# Designing an antibody Fv against RNase P subunit RPR2

The target is RPR2 from Halobacteria, a subunit of the tRNA-processing enzyme RNase P, and the sequence used may cover just one domain. The site spans its N-terminus, several strands, a cysteine-bearing loop and part of a helix.

Target: MVRHDTATCPDCDSLLWFGTKSEGNGWAVYYECTACGFERRAGRIAMADVDDRDAVWERAEGMGEQF

Starting Fv: VH: QVQLQESGPGLVKPSETLSLTCTVSGGSVSSDDYNWGWIRQPPGKGLEWIGSIHSSRYTRYNPSLKSRVTISVDTSKNQFSLKMNSMTAADTAVYYCARQEYRIVGGLPFFGRNVFPYWGQGTLVTVSS VL: QSALTQPPSVSGAPGQRVAISCTGSSANIGAGKDVHWYQQLPRTAPKLLIYGDDERPSGVPDRFSGSQSGTSASLVITGLQPEDEADYFCQSKDSEENAWVFGTGTKVTVL

Structure prediction before any mutation:
């Protein structure tokens, strides 16, 4: 996982960490608070919707707006 | 390069409180990148996570132990500590301190990691009259 | 306390293949949580062997491999050597208990 620059945990205000896990023909995106253990599936990225790994990363990080 | 060293008594009487300290060198207990954990292993048995503390002072405990466990940090000494109340013979174990990491250097940027790559040498605590 | 289930022991002759299972539940391995593996030599601290289901830290030989499927994980040792005689533990996260869980441990004996 990688620490987000701005997204904070709704339960404790620590910065969130996010990562991806393979899921079918894409990736599930998870956000987690390493302090209190809050976790949320933030969304999914389909392989067909991205050109490369940098785009997957950028979209996963962008999902931090929902926190 | 980070090193962890447990210190504390090797013998505790039943019903008394265990107090252990982990001294950290080559790194900082104040770093937001890590949690600091306690893990125990009864002789000849498996590993049991006791709890972890974040630099924000948030603590997480094994639900089976949380009623009698307190973990704390002393940033001035670069140490973190374990207190466990009401010790019994079942609590006889080797106690390890460990650094918990969420990213391993050289890992893929998209894979989350919740690992214990750095451990102290362990200290045996015996609960006996 | 919750634990991941492992066989108590496995054995093999030098050069053989052994496999160690780690059985969890829908709350941990089955929820897509990573599985890590530790090797513990006698009277030493555990050492990280495999992380993120199948990744090897620098310095771990490629005869050690990990995999995950469904609610279970597996550690495989090929080309078994005498120095591989140790205890092996899996680890994951239990989402329902918000807790780190270890496996029950497996002793590997080299015959």
């Amino acid at each position: 996982m990688v620490r987000h620059d701005t997204a904070t945990c709704p339960d404790c205000d620590s910065l969130l960490w996010f990562g991806t896990k393979s899921e079918g023909n894409g990736w599930a995106v998870y956000y987690e608070c390493t302090a209190c253990g809050f976790e949320r599936r933030a969304g999914r990225i389909a392989m067909a919707d991205v050109d490369d790994r940098d785009a997957v990363w950028e979209r996963a990080e962008g999902m931090g707006e929902q926190f | 390069q980070v090193q962890l060293q447990e210190s504390g008594p090797g013998l505790v009487k039943p019903s008394e409180t265990l107090s252990l300290t982990c001294t950290v060198s080559g790194g900082s207990v104040s770093s937001d990148d890590y949690n600091w954990g306690w893990i125990r292993q009864p002789p000849g048995k498996g590993l049991e996570w006791i709890g972890s503390i974040h630099s924000s002072r948030y603590t997480r405990y094994n639900p089976s132990l949380k009623s009698r466990v307190t973990i704390s940090v002393d940033t001035s000494k670069n140490q973190f500590s374990l207190k466990m109340n009401s010790m019994t013979a079942a609590d006889t174990a080797v106690y390890y301190c460990a650094r918990q990491e969420y990213r391993i250097v050289g890992g893929l940027p998209f894979f989350g990691r919740n690992v214990f790559p750095y451990w102290g040498q362990g200290t045996l605590v015996t609960v006996s009259s | 306390q919750s634990a991941l289930t492992q066989p108590p022991s496995v054995s093999g002759a030098p050069g053989q293949r052994v496999a160690i299972s780690c059985t969890g539940s829908s709350a941990n391995i089955g929820a897509g949580k990573d599985v890590h593996w530790y090797q513990q030599l006698p009277r030493t601290a555990p050492k990280l062997l495999i992380y993120g289901d199948d990744e090897r830290p620098s310095g771990v030989p490629d005869r050690f491999s990990g995999s995950q499927s469904g609610t279970s994980a597996s550690l495989v040792i090929t080309g078994l050597q005498p120095e591989d005689e140790a205890d092996y533990f899996c680890q994951s996260k239990d989402s329902e208990e918000n807790a780190w869980v270890f496996g029950t441990g497996t002793k590997v004996t080299v015959l």

Numbering runs sequentially along each chain, without an antibody numbering scheme. All structures and outcomes here come from computation, and none from experiment.

## CDR-H3 and the VL loops

What does VH R113->K do, at a CDR-H3 position that only grazes target M1? The candidate is predicted to bind more weakly than the starting design, which is kept. It has no reliable pose. Lysine preserves the charge, so arginine's reach or shape may matter, though so faint a contact explains little.

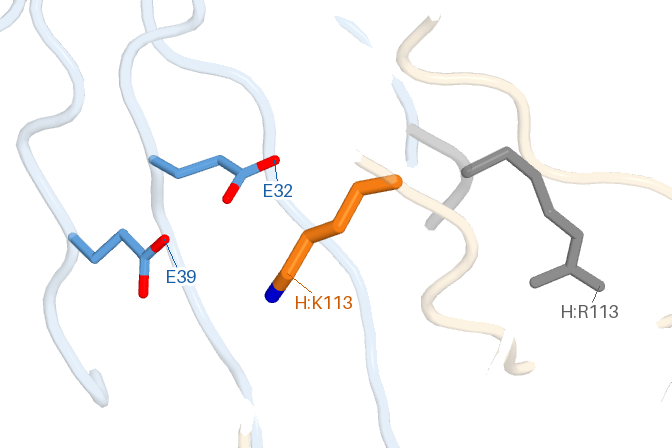
VH R113->K near target E32 and E39, with the old side chain gray, the new one orange and target residues blue. Dashes in these pictures mark polar contacts in a single prediction; the description keeps to bonds found in a majority of the models.

How about VL N98->S, where the CDR-L3 asparagine hydrogen-bonds to the backbone of target C36? Weaker binding is predicted, and the starting design stays. The complex cannot be modelled with confidence, but serine may be too short to make the same bond.

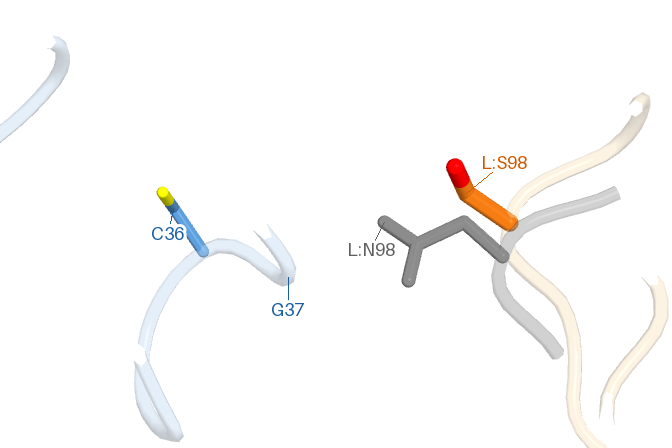
VL N98->S beside target C36 and G37.

In CDR-L1, a glycine hydrogen-bonds through its backbone to target K21, so what follows from VL G32->L? This candidate is predicted to bind more tightly and becomes the best design so far. In place of that bond, leucine rests against target K21, E23 and Y30. It probably helps by covering the tyrosine ring and the nonpolar stems of the charged residues, which glycine cannot do.

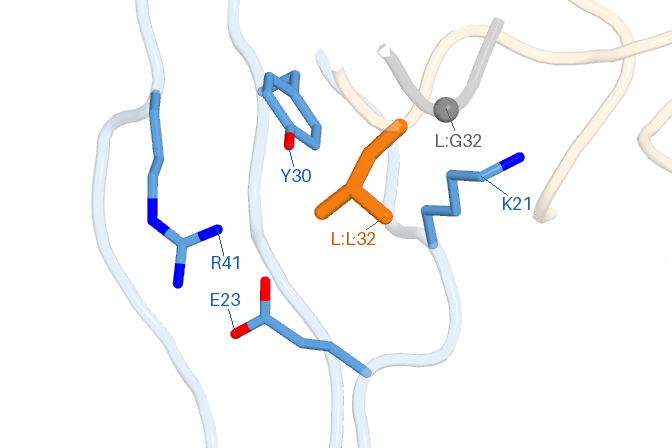
VL G32->L with target K21, E23, Y30 and R41.

What happens with VH N114->Y, given that this CDR-H3 asparagine just brushes target E32? Predicted binding tightens, and the mutation is carried forward. Tyrosine lies against target M1, E32 and T34 and hydrogen-bonds to E32, so a long ring with a polar tip seems to suit the spot. Elsewhere, VH P109 loses contact with target W57, and VH R103 comes near the like-charged target R3.

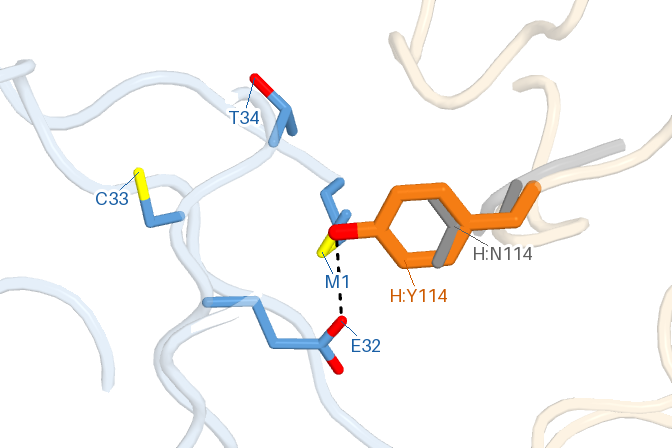
VH N114->Y with target M1, E32, C33 and T34.

Does VL W100->Y matter, when this CDR-L3 tryptophan makes no lasting contact with the target? The candidate is predicted to bind more tightly and takes over as the best design so far. Tyrosine makes no lasting contact either, so the effect is probably indirect, perhaps through a resettling of neighboring loops.

VH D33 gains a salt bridge with target R3, and VH H54 a hydrogen bond to target T34. VH R103 leaves target R3 and W17. Less favorably, VH I104 loses a backbone bond with target M1, and VH R113 approaches the positive target K21.

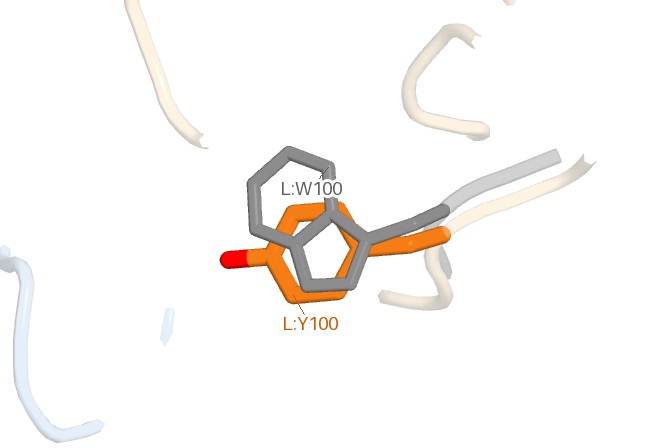
VL W100->Y, with no target residue near enough to be drawn.

## CDR-H3 and the target's charged strands

How does VH R113->K fare now that the arginine lies against target M1, sits near K21 and forms a salt bridge with E32? Again the prediction is weaker binding, and arginine stays. Lysine keeps only the M1 contact. Losing the bridge apparently outweighs any relief from repulsion by K21, and arginine's longer, forked side chain may reach E32 more easily.

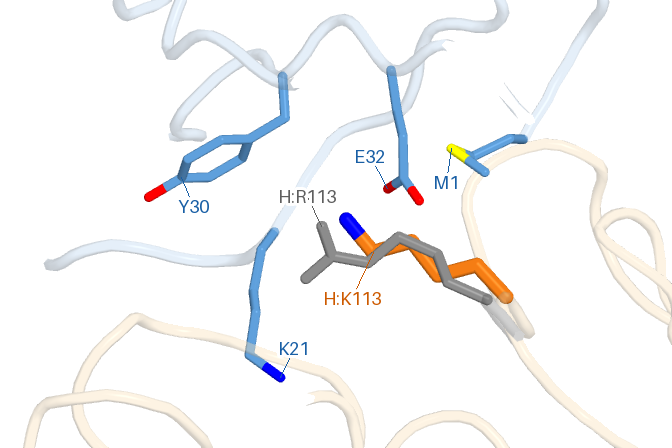
VH R113->K among target M1, K21, Y30 and E32.

What comes of VH F110->E + VH F111->D + VL A31->V, when of the old residues only VH F110 has a steady target contact, with W57? The candidate is predicted to bind more tightly, and all three mutations join the best design so far. VH E110 still leans on target W57, VH D111 has no steady partner, and VL V31 grazes target E23.

Nearby, VL L32 trades target K21 for R41, VL K33 gains a backbone hydrogen bond to K21, and VH R113 moves away from K21. These shifts may help, but no single mutation can be credited.

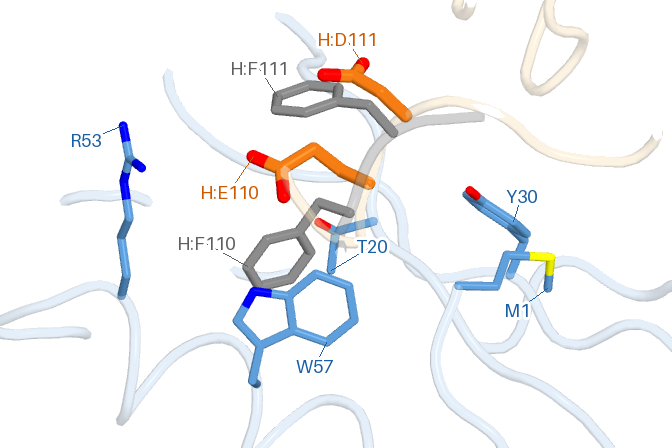
VH F110->E + VH F111->D with target M1, T20, Y30, R53 and W57.

By now VH Y114 only brushes target E32, VL L32 rests on target Y30 and R41, and VL D34 forms a salt bridge with target K21. What does VH Y114->A + VL L32->M + VL D34->E do? It is predicted to bind much more weakly, so none of the three is kept. No dependable pose emerges. Removing the ring, reshaping the nonpolar contact and lengthening the acid could each contribute.

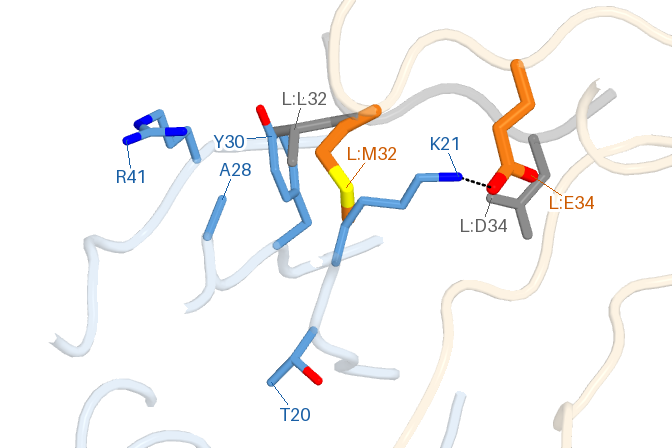
VL L32->M + VL D34->E with target T20, K21, A28, Y30 and R41.

And VH R103->P + VL D53->R + VL N98->D? Beforehand, VH R103 lightly touches target M1 and V2, VL D53 in CDR-L2 forms a salt bridge with target K21, and VL N98 bonds to the backbone of target C36. Far weaker binding is predicted, and the set is dropped.

With no trustworthy pose, the causes remain guesses. Arginine would put a positive charge beside K21, aspartate cannot donate a hydrogen bond as asparagine does, and proline could bend CDR-H3.

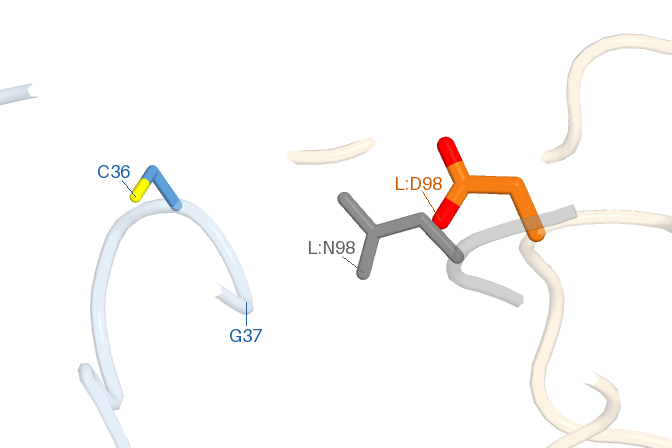
VL N98->D near target C36 and G37, with the candidate overlaid on the earlier design's pose.

What is the effect of VH L108->F, at a CDR-H3 position with no steady target partner? The candidate is predicted to bind about as tightly as the best design so far, which stays in place. Phenylalanine finds no partner either, probably leaving the larger ring little to contribute. VH R60 picks up a contact with target G37, to no evident benefit.

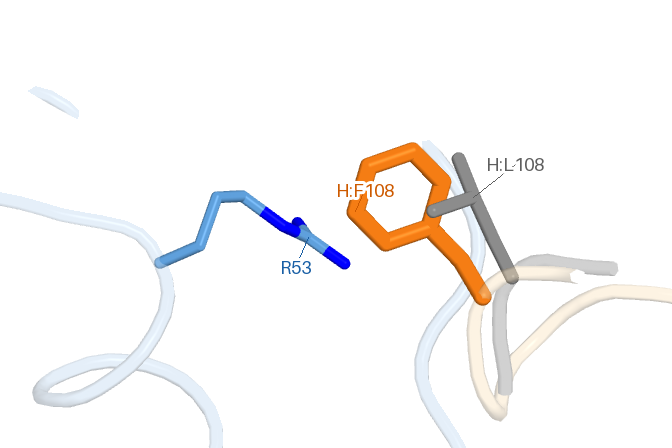
VH L108->F near target R53.

## The VH loops, from the cysteine loop to the helix

In CDR-H2, an arginine lies against target C36, so how does VH R60->W do? Predicted binding is much weaker, and arginine is retained. The candidate cannot be placed with confidence. A broad, rigid indole may not fit where a flexible chain lies along the target's loop.

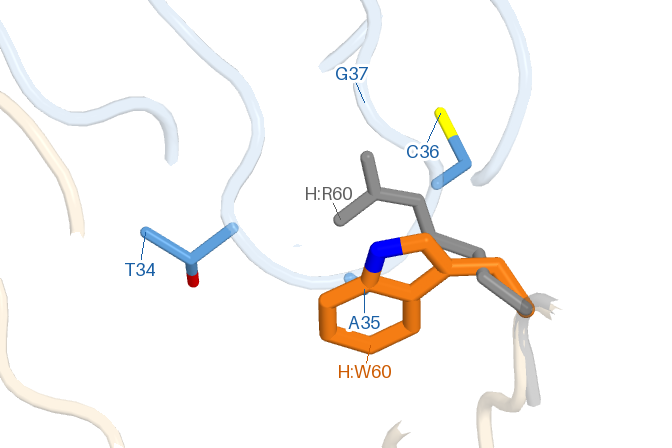
VH R60->W by target T34, A35, C36 and G37, with the candidate overlaid on the earlier design's pose.

What about VH Y102->Q, where the CDR-H3 tyrosine rests on target W17 and T34 and makes a backbone-to-backbone hydrogen bond with M1? This candidate is predicted to bind far more weakly and is set aside. Glutamine keeps the bond and touches M1, W17 and T34, so the contacts alone do not explain the drop. An aromatic ring may cover this surface much better than a slim polar chain.

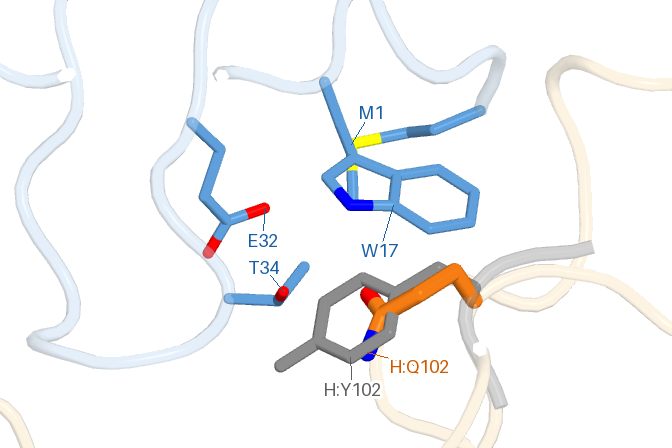
VH Y102->Q with target M1, W17, E32 and T34.

What does VH N35->Y bring, at a CDR-H1 position that hydrogen-bonds to the backbone of target T34? The prediction is much weaker binding, so asparagine remains. No convincing pose is found. Tyrosine is probably too large to make the same close bond and may push the target's loop away.

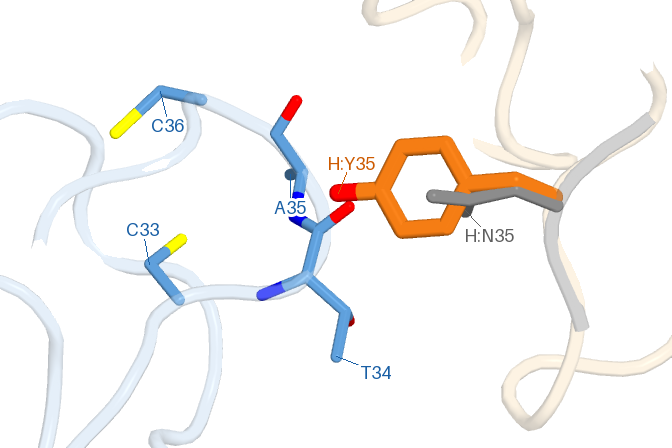
VH N35->Y by target C33, T34, A35 and C36, with the candidate overlaid on the earlier design's pose.

How does VH R113->M compare, with the arginine now against target M1 and Y30 and still paired with E32? The candidate is predicted to bind much more weakly and is not adopted. Its pose is uncertain, but uncharged methionine cannot form the salt bridge. Since lysine also falls short, the position seems to need both arginine's charge and its geometry.

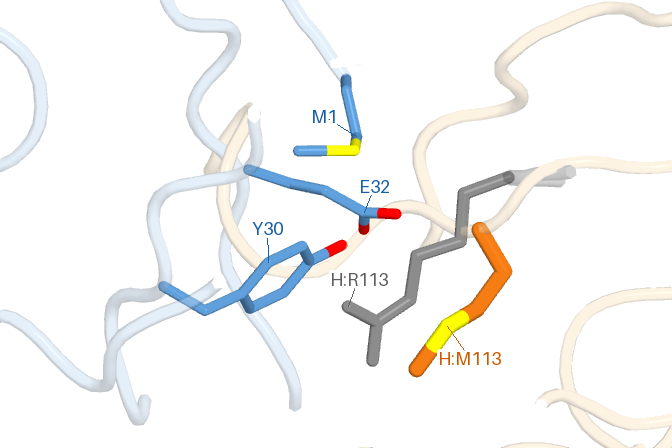
VH R113->M by target M1, Y30 and E32, with the candidate overlaid on the earlier design's pose.

What changes with VH P109->F, where the CDR-H3 proline touches target W57 and shares a backbone hydrogen bond with M1? Predicted binding is about the same, and proline stays. Phenylalanine spreads over target T20, R53, V56 and W57, but the M1 bond disappears and VH E110 loses its W57 contact. The gains and losses plausibly cancel.

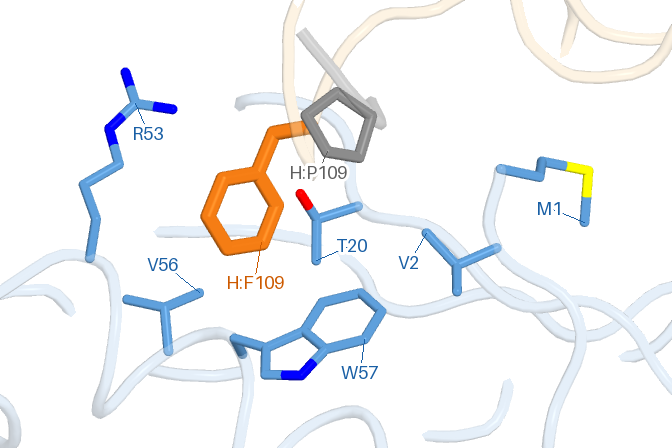
VH P109->F with target M1, V2, T20, R53, V56 and W57.

## The whole interface

The best design overall carries VH F110->E + VH F111->D + VH N114->Y + VL A31->V + VL G32->L + VL W100->Y. It is predicted to bind far more tightly than the starting design, with a confidently modelled interface.

Final Fv: VH: QVQLQESGPGLVKPSETLSLTCTVSGGSVSSDDYNWGWIRQPPGKGLEWIGSIHSSRYTRYNPSLKSRVTISVDTSKNQFSLKMNSMTAADTAVYYCARQEYRIVGGLPEDGRYVFPYWGQGTLVTVSS VL: QSALTQPPSVSGAPGQRVAISCTGSSANIGVLKDVHWYQQLPRTAPKLLIYGDDERPSGVPDRFSGSQSGTSASLVITGLQPEDEADYFCQSKDSEENAYVFGTGTKVTVL

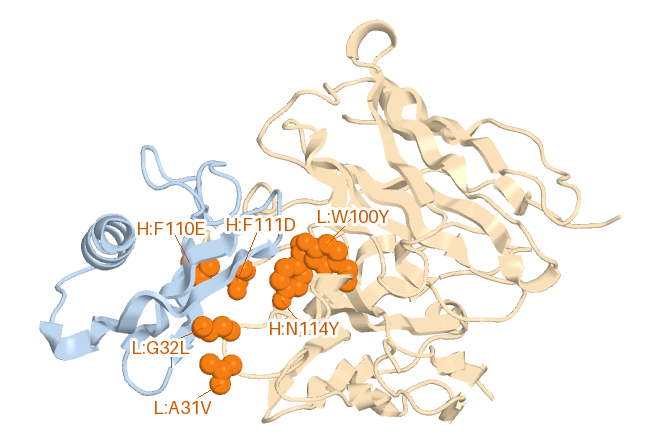
The final complex, with the target pale blue, the binder pale orange and side chains that differ from the start as orange spheres.

What does this target want from a binder? The predictions favor matched charges across its strands: arginine at VH 113 for target E32, with lysines at VL 33 and 93 for target E39. Aspartates at VL 34 and 53 meet target K21, and those at VH 32 and 33 meet target R3. Of these positions, only VH 113 is tested alone.

They also favor tyrosine at VH 102 over target W17 and T34, and leucine at VL 32 over target Y30 and R41. Tyrosine is preferred at VH 114 and VL 100, although neither has a firm target contact in the final model. Along the cysteine loop, asparagines at VH 35 and VL 98 bond to the target's backbone, while VH H54, Y58 and R60 lie against the loop.

The predictions argue against bulky rings at VH 35 or 60, serine at VL 98, glutamine at VH 102, and lysine or methionine at VH 113. Phenylalanine at VH 108 or 109 is tolerated but brings no predicted gain.